# Fitting a minibinder to a bacterial oxidoreductase

The binder covers a patch of loops, strands and helix edges where hydrophobic and aromatic side chains lie among lysines and arginines. This surface belongs to a bacterial PPOX class F420-dependent oxidoreductase.

Target sequence: MSDVIPDKYKDLLTTKAALAHLGTIMRDGRPQVTPIWFSYDGEHILLNSAKGRVKDRNMRARPKVALSIVDPDNAFRYVQIMGTITEITEDGADAHVDTLAQKYLGKPRYPWRQPGEVRVIYKITPDRAQASG

Starting minibinder, 87 residues: SHFSVMDDPELTPEEKAELQERIDANDGSPESLFMLAASYEERAKSAGGEEAERLRKFAAAVKRLLGKRFGSKYVDALVETLRPFFR

This is the structural model for those sequences.
């Protein structure tokens, strides 16, 4: 197990409901950067999105990703993570997105389900991390 | 479902084009639009003059799009919940 995330900053992944700004790589090599909810299980950073979106296609084709996670209470405190998508699964994804709704909205269920939508978990193995603040 | 501001009654053609580009850059999904509206509203609080008005105008347009599907009262409440993430 490689734990590159300094313990001092793990509150940004667990107890604080901080947004991640996720960088993925487009087919033409350009970056895409979007805000996203996430969870951390002590080993992997877990993202949740829907099958067929741009970030879904990017992460399936080009698994190197980046995250910037800024302390919601201190804009100068942050962690940056360079990671690799090491698992993509639909298994448990509906339950997982509900846990994210609890973390970020205080709601028991994810409220924005669309007809025919398939939720997906992306597990990121952190390769490198840098932190400040 | 894809969201489009091209039929928005309050935006100029230039504003529609600019905002639509930003919506598409964020996958045009419901969650991305809620976050975009929250971001615009929060940034408008610290911006000045014309930029603040532009941000509020764009936030309103995104909320009208979401309101057609989710109801305006619900959209207002959820955007308010999300704003602190964008300060």
């Amino acid at each position: 197990m490689s734990d590159v995330i300094p313990d001092k900053y793990k509150d940004l992944l667990t107890t604080k409901a901080a947004l991640a700004h996720l960088g993925t790589i487009m087919r033409d090599g350009r970056p895409q950067v979007t805000p996203i909810w996430f969870s951390y299980d002590g080993e992997h950073i877990l993202l949740n999105s829907a099958k067929g979106r741009v970030k879904d296609r990017n992460m399936r084709a080009r698994p190197k990703v980046a995250l910037s996670i800024v302390d919601p209470d201190n804009a100068f405190r942050y962690v940056q993570i360079m990671g690799t998508i090491t698992e993509i699964t639909e298994d448990g994804a509906d339950a997982h997105v509900d846990t994210l709704a609890q973390k970020y909205l205080g709601k028991p269920r994810y409220p924005w389900r669309q007809p025919g939508e398939v939720r997906v978990i992306y597990k990121i193995t952190p390769d490198r991390a840098q932190a400040s603040g | 479902s894809h969201f489009s501001v091209m039929d928005d009654p309050e935006l100029t053609p230039e504003e529609k084009a600019e905002l639509q580009e930003r919506i598409d850059a964020n996958d045009g999904s419901p969650e991305s639009l809620f976050m975009l509206a929250a971001s615009y509203e929060e940034r408008a609080k610290s911006a000045g003059g014309e930029e603040a008005e532009r941000l509020r105008k764009f936030a309103a347009a995104v909320k009208r799009l979401l309101g057609k599907r989710f109801g305006s009262k619900y959209v207002d409440a959820l955007v308010e919940t999300l704003r602190p993430f964008f300060r």

All structures and binding effects here are computed, not measured. Each step makes one or two substitutions in the binder and compares the result with the baseline, the best design so far.

## Helix 2 and the target's basic residues

Does the E31Y variant hold the target more tightly? Seemingly not; its predicted grip loosens. Binder Glu31 forms salt bridges with the target's Arg53 and Arg119, hydrogen-bonds to Tyr110 and rests against Trp112. A neutral tyrosine cannot replace those charge pairs, a likely reason, though the variant has no reliable pose.

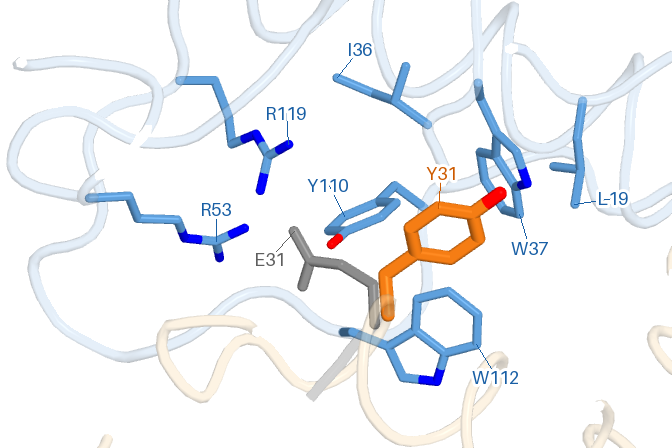
E31Y laid onto the baseline pose near target Arg53, Tyr110 and Arg119, with the old side chain gray, the new one orange and target residues blue. Each close-up shows one of several predicted models, with close polar atoms joined by dashes; the text goes by what most predictions agree on, which may be fewer bonds.

How does S32E with F34A rate as a change to binding? Beneficial, the predictions say, and the pair enters the baseline. Binder Ser32 has no steady partner, whereas Glu32 forms a salt bridge with target Lys55. Binder Ala34 still touches target Trp112, as the phenylalanine does, and its neighbours Glu31 and Met35 gain packing. Added charge, reduced bulk or both could be responsible.

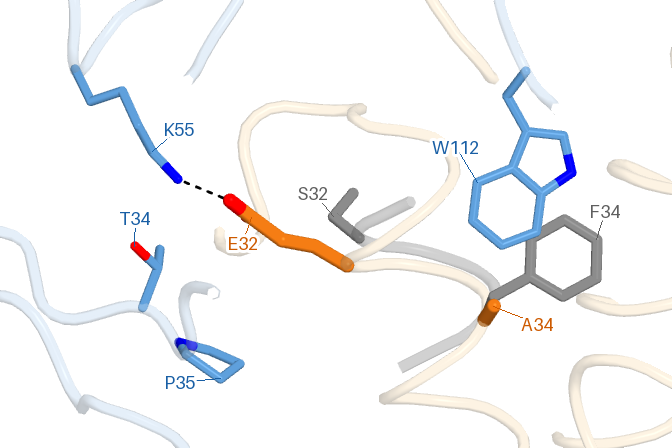
S32E and F34A with target Thr34, Pro35, Lys55 and Trp112.

## Helix 4 and the loop before helix 2

Would ordering L78E give you a better binder? Yes, a far better one by prediction, and it becomes the baseline. Leu78, in binder helix 4, lies against the target's Leu105, Lys107, Pro111 and Trp112. Glutamate keeps touching Lys107 and Trp112, adding a salt bridge to the first and a hydrogen bond to the second. The site apparently rewards a carbon stem with a charged tip.

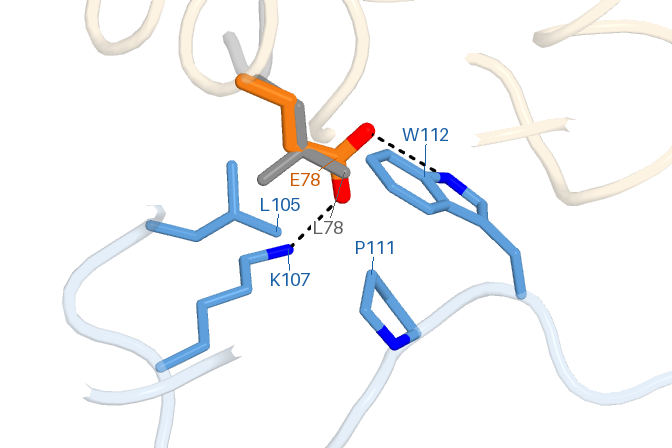
L78E with target Leu105, Lys107, Pro111 and Trp112.

Could D27Y with F86P cost the binder some grip? Yes, the modelled grip loosens greatly. Binder Asp27, in a loop, touches target Arg53 and hydrogen-bonds to the backbone of Val54, while binder Phe86 meets target Leu19. The variant cannot be placed with confidence. Tyrosine may disrupt the hydrogen bond, or proline may distort the end of helix 4.

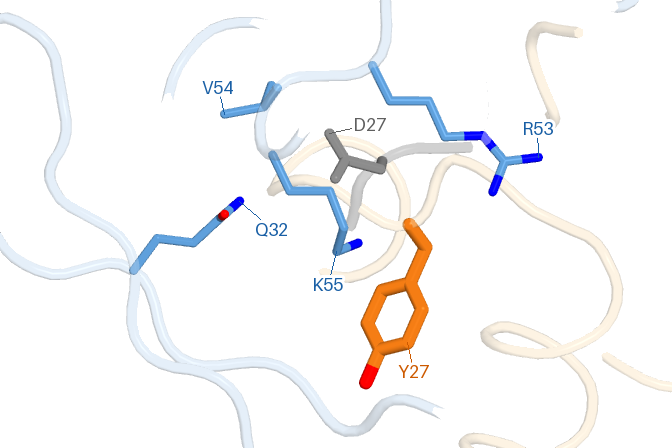
D27Y laid onto the baseline pose near target Arg53, Val54 and Lys55.

Does P84Y leave affinity intact? Yes, predicted affinity is about the same, and the baseline stays. Binder Pro84 has no lasting contact, whereas tyrosine reaches target Pro72 and hydrogen-bonds to Asp73. Binder Arg87 engages them too, but packing on target Thr34 and Ala18 disappears, perhaps offsetting the gains.

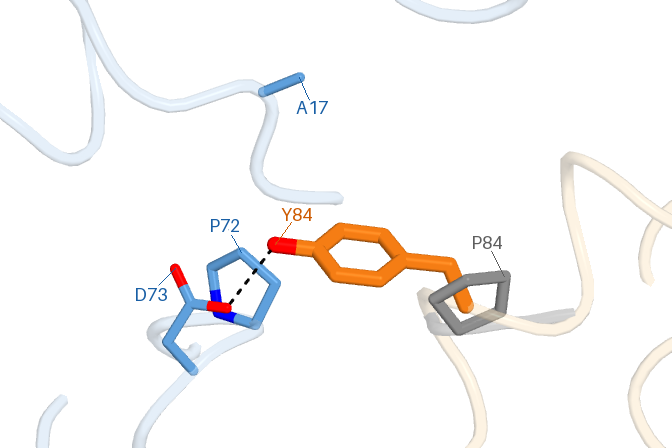
P84Y with target Ala17, Pro72 and Asp73.

## Around the target's tryptophans

Does the P30M variant cling more tightly? Seemingly not; its computed hold is far weaker. Either residue touches target Trp112, though binder Phe70 loses contact with target Gln114. Proline's rigid ring may set the start of helix 2 in a way flexible methionine cannot.

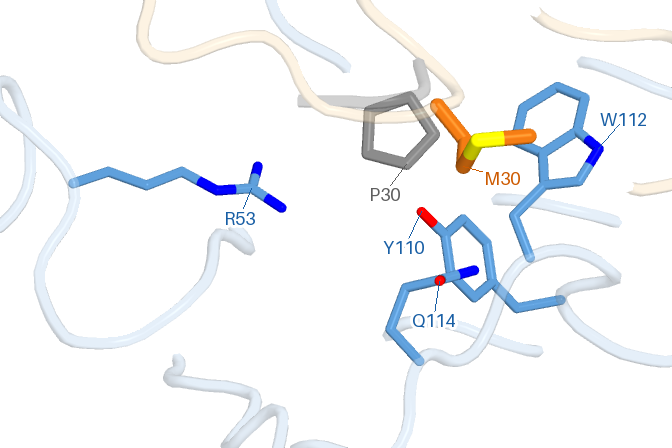
P30M with target Tyr110, Trp112 and Gln114.

How does M35Y rate for binding? Very harmful, by prediction. Binder Met35 nestles against the target's Leu19, Pro35 and Trp37. Tyrosine loses Trp37, as does binder Glu31, and hydrogen bonds to target Arg53 and Trp112 vanish elsewhere. A stiff ring probably fits less well than a pliable chain.

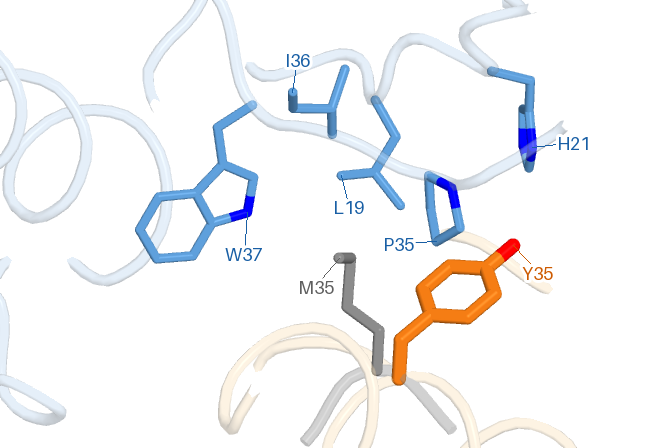
M35Y with target Leu19, Pro35 and Trp37.

Would ordering F70L get you a better binder? No, it is expected to be far worse. Phe70, in binder helix 3, spans target Trp112 and Gln114, while leucine meets only Trp112. The broader ring seems necessary to cover both.

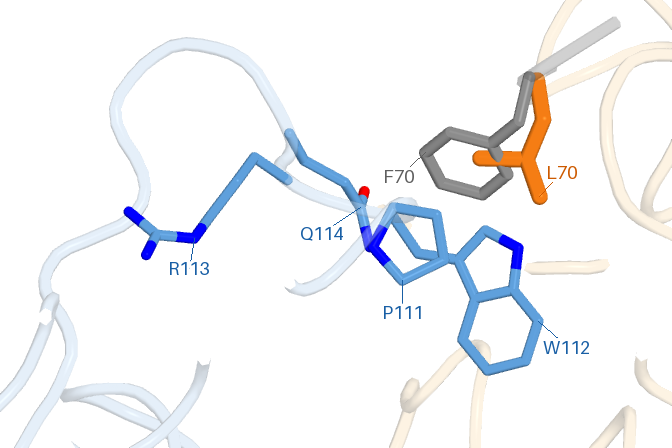
F70L with target Trp112 and Gln114.

Could D27W with F70I weaken the hold? Yes, the predicted hold slackens sharply, and no dependable pose emerges. Tryptophan replaces the small aspartate that bonds to the backbone of target Val54, and isoleucine removes the ring lying on target Trp112 and Gln114. Either could explain the loss.

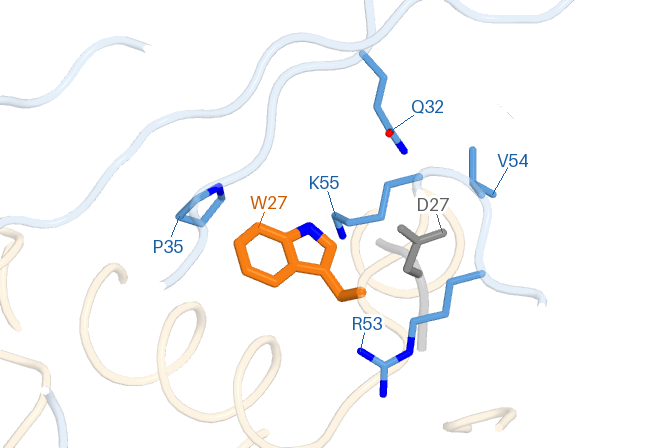
D27W laid onto the baseline pose near target Gln32, Arg53 and Val54.

Does S1L with M35E preserve affinity? No, computed affinity drops steeply, and the pose is uncertain. Binder Ser1 only grazes target Gln114, so suspicion falls on placing a charge against the target's nonpolar Leu19, Pro35 and Trp37. This step does not separate the two effects.

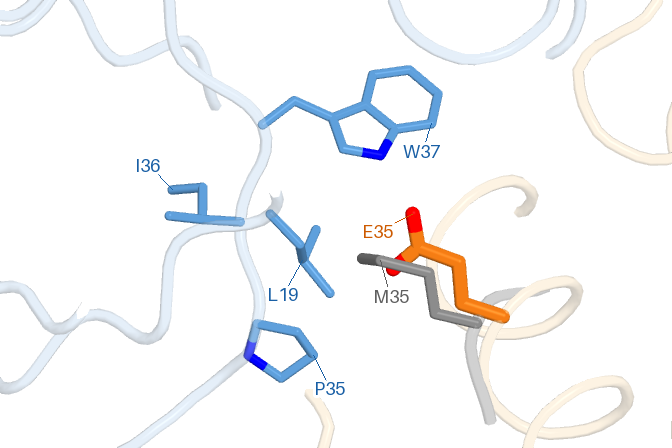
M35E laid onto the baseline pose near target Leu19, Pro35 and Trp37.

## Helices 2 and 3 and their flanking loops

Does the G28M variant hold on more tightly? Seemingly yes; predicted binding improves, and Met28 joins the baseline. Neither residue at this loop position steadily touches the target. Elsewhere, binder Tyr74 gains packing on target Pro111 and a backbone hydrogen bond to Trp112, and binder Glu78 reaches target Leu105. However, Glu78 loses its hydrogen bond, and binder Glu31 its salt bridge to target Arg53. The benefit may be indirect; the contacts do not settle it.

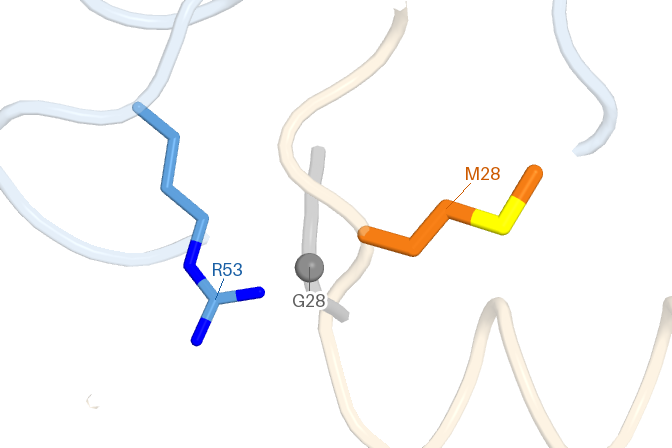
G28M with target Arg53.

What does A34L do for binding? Great harm, in the predictions. Both side chains touch target Trp112, but with leucine, binder Tyr74 loses its new contacts and Glu78 parts from target Leu105. Extra bulk here plausibly pushes the neighbouring surfaces apart.

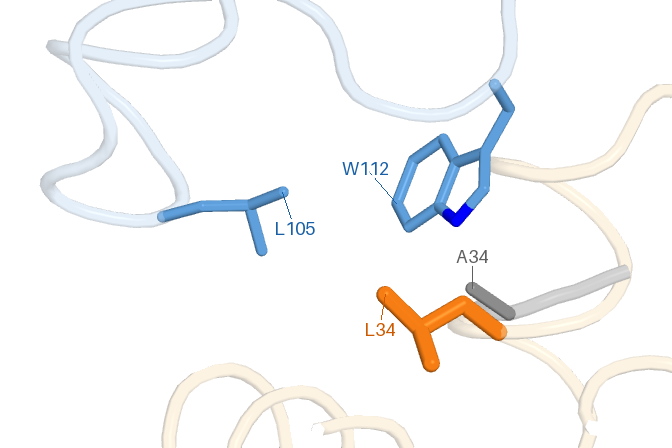
A34L with target Leu105 and Trp112.

Would F70L give you a better binder now that Met28 is present? No, a worse one is predicted again. Leucine keeps target Trp112 but misses Gln114, and binder Ser29 slips off target Arg53. The preference for phenylalanine holds in both backgrounds.

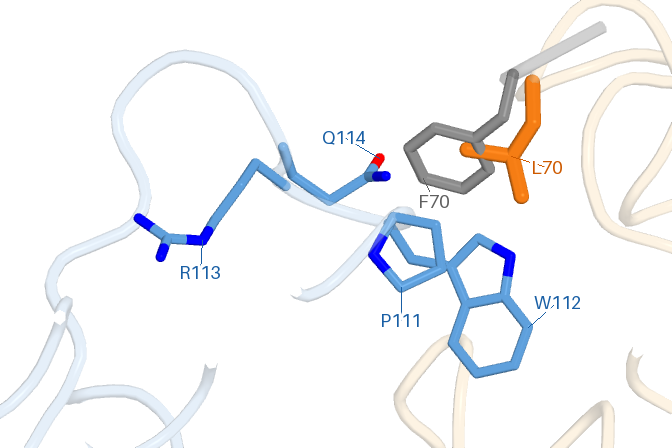
F70L with target Pro111, Trp112, Arg113 and Gln114.

Could E31L cost some grip? Yes, the modelled grip is far looser. Leucine lies against the target's Ile36, Trp37 and Trp112 but gives up the hydrogen bond to Tyr110 and the salt bridge with Arg119. As with tyrosine, hydrophobic surface appears a poor replacement for the carboxylate.

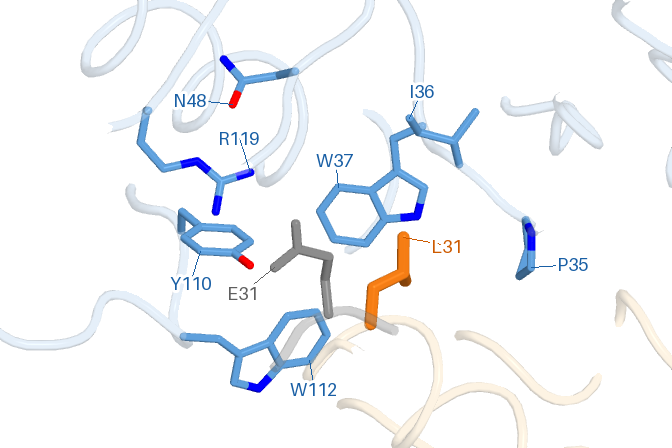
E31L with target Trp37, Tyr110, Trp112 and Arg119.

Does Y74T leave affinity intact? Yes, expected affinity is similar, and the baseline keeps Tyr74. This binder loop residue touches target Pro111 and bonds through its backbone to Trp112, while threonine merely brushes Trp112. Those contacts appear dispensable.

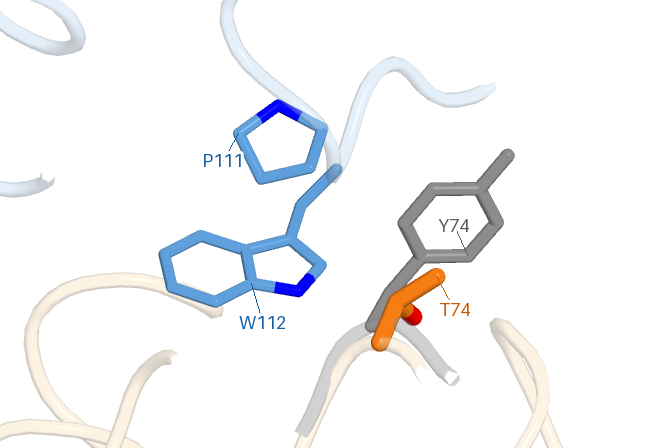
Y74T with target Pro111 and Trp112.

## Beside the target's Lys107 and Trp37

Does the E78D variant grip more tightly? Seemingly not; predicted binding is far weaker, with no trustworthy pose. Aspartate keeps the charge but is one carbon shorter, probably too short to pair with target Lys107 while lying along Leu105 and Trp112.

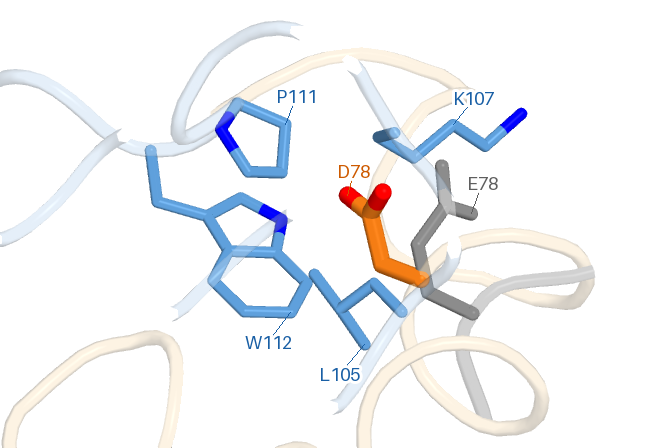
E78D laid onto the baseline pose near target Leu105, Lys107 and Trp112.

How does R69G with E78A rate? Very harmful to computed binding. Glycine removes the hydrogen bond from binder Arg69 to target Gln114 and may loosen helix 3. Alanine keeps only target Trp112, giving up Leu105 and the Lys107 salt bridge. Binder Phe70 and Tyr74 also lose contacts, and neither substitution can be blamed alone.

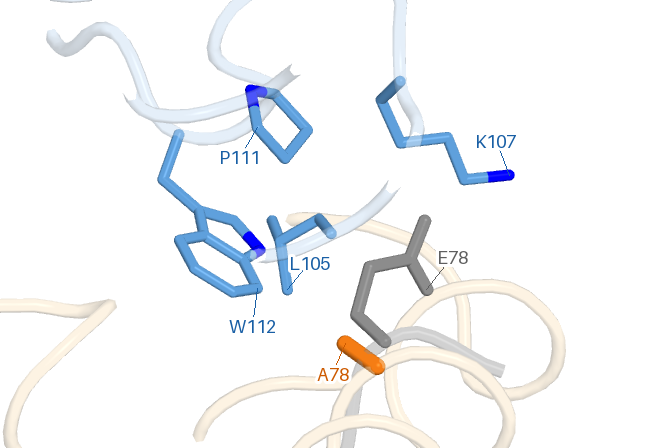
E78A with target Leu105, Lys107 and Trp112.

Would ordering M35I improve on the baseline? No, it is predicted to be a worse binder. Isoleucine retains target Leu19 and Pro35 but, like tyrosine, misses Trp37. Methionine's unbranched reach seems to matter along with its hydrophobicity.

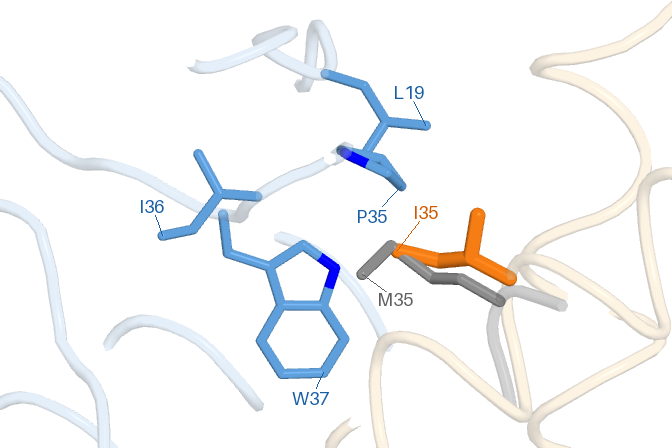
M35I with target Leu19, Pro35 and Trp37.

## The whole interface

The best design of the series carries G28M, S32E, F34A and L78E. It is predicted to bind far better than the start, with a confidently modelled interface.

Final sequence: SHFSVMDDPELTPEEKAELQERIDANDMSPEELAMLAASYEERAKSAGGEEAERLRKFAAAVKRLLGKRFGSKYVDAEVETLRPFFR

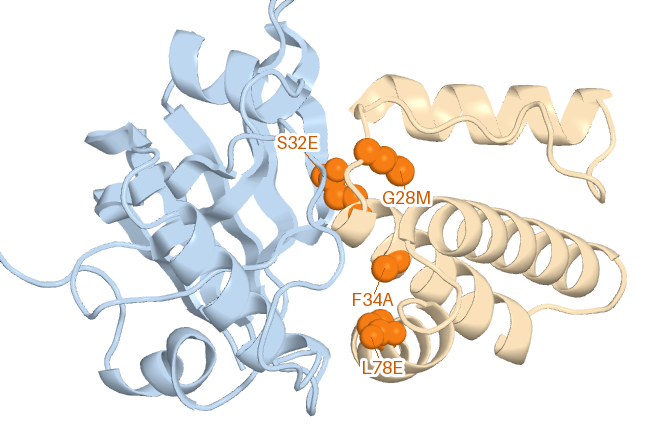
The final complex, with the target pale blue, the binder pale orange and side chains that differ from the start as orange spheres.

The predictions favor a binder that surrounds target Trp112 with well-sized side chains: proline at 30, a small alanine at 34 and phenylalanine at 70. They favor glutamates at binder positions 31 and 78, reaching target Arg119 and Lys107. Binder Glu32 pairs with target Lys55, though it is tested only alongside Ala34. Flexible Met35 suits the target's Leu19, Pro35 and Trp37, and binder Met28 helps without steady contact.

Binder Asp27, Arg69 and Phe86 are sensible to keep, on evidence from paired substitutions only, while positions 74 and 84 tolerate the changes tried. The predictions argue against adding bulk at 30 or 34, removing the charge at 31, putting a ring or branch at 35, shrinking 70, and shortening or neutralizing 78.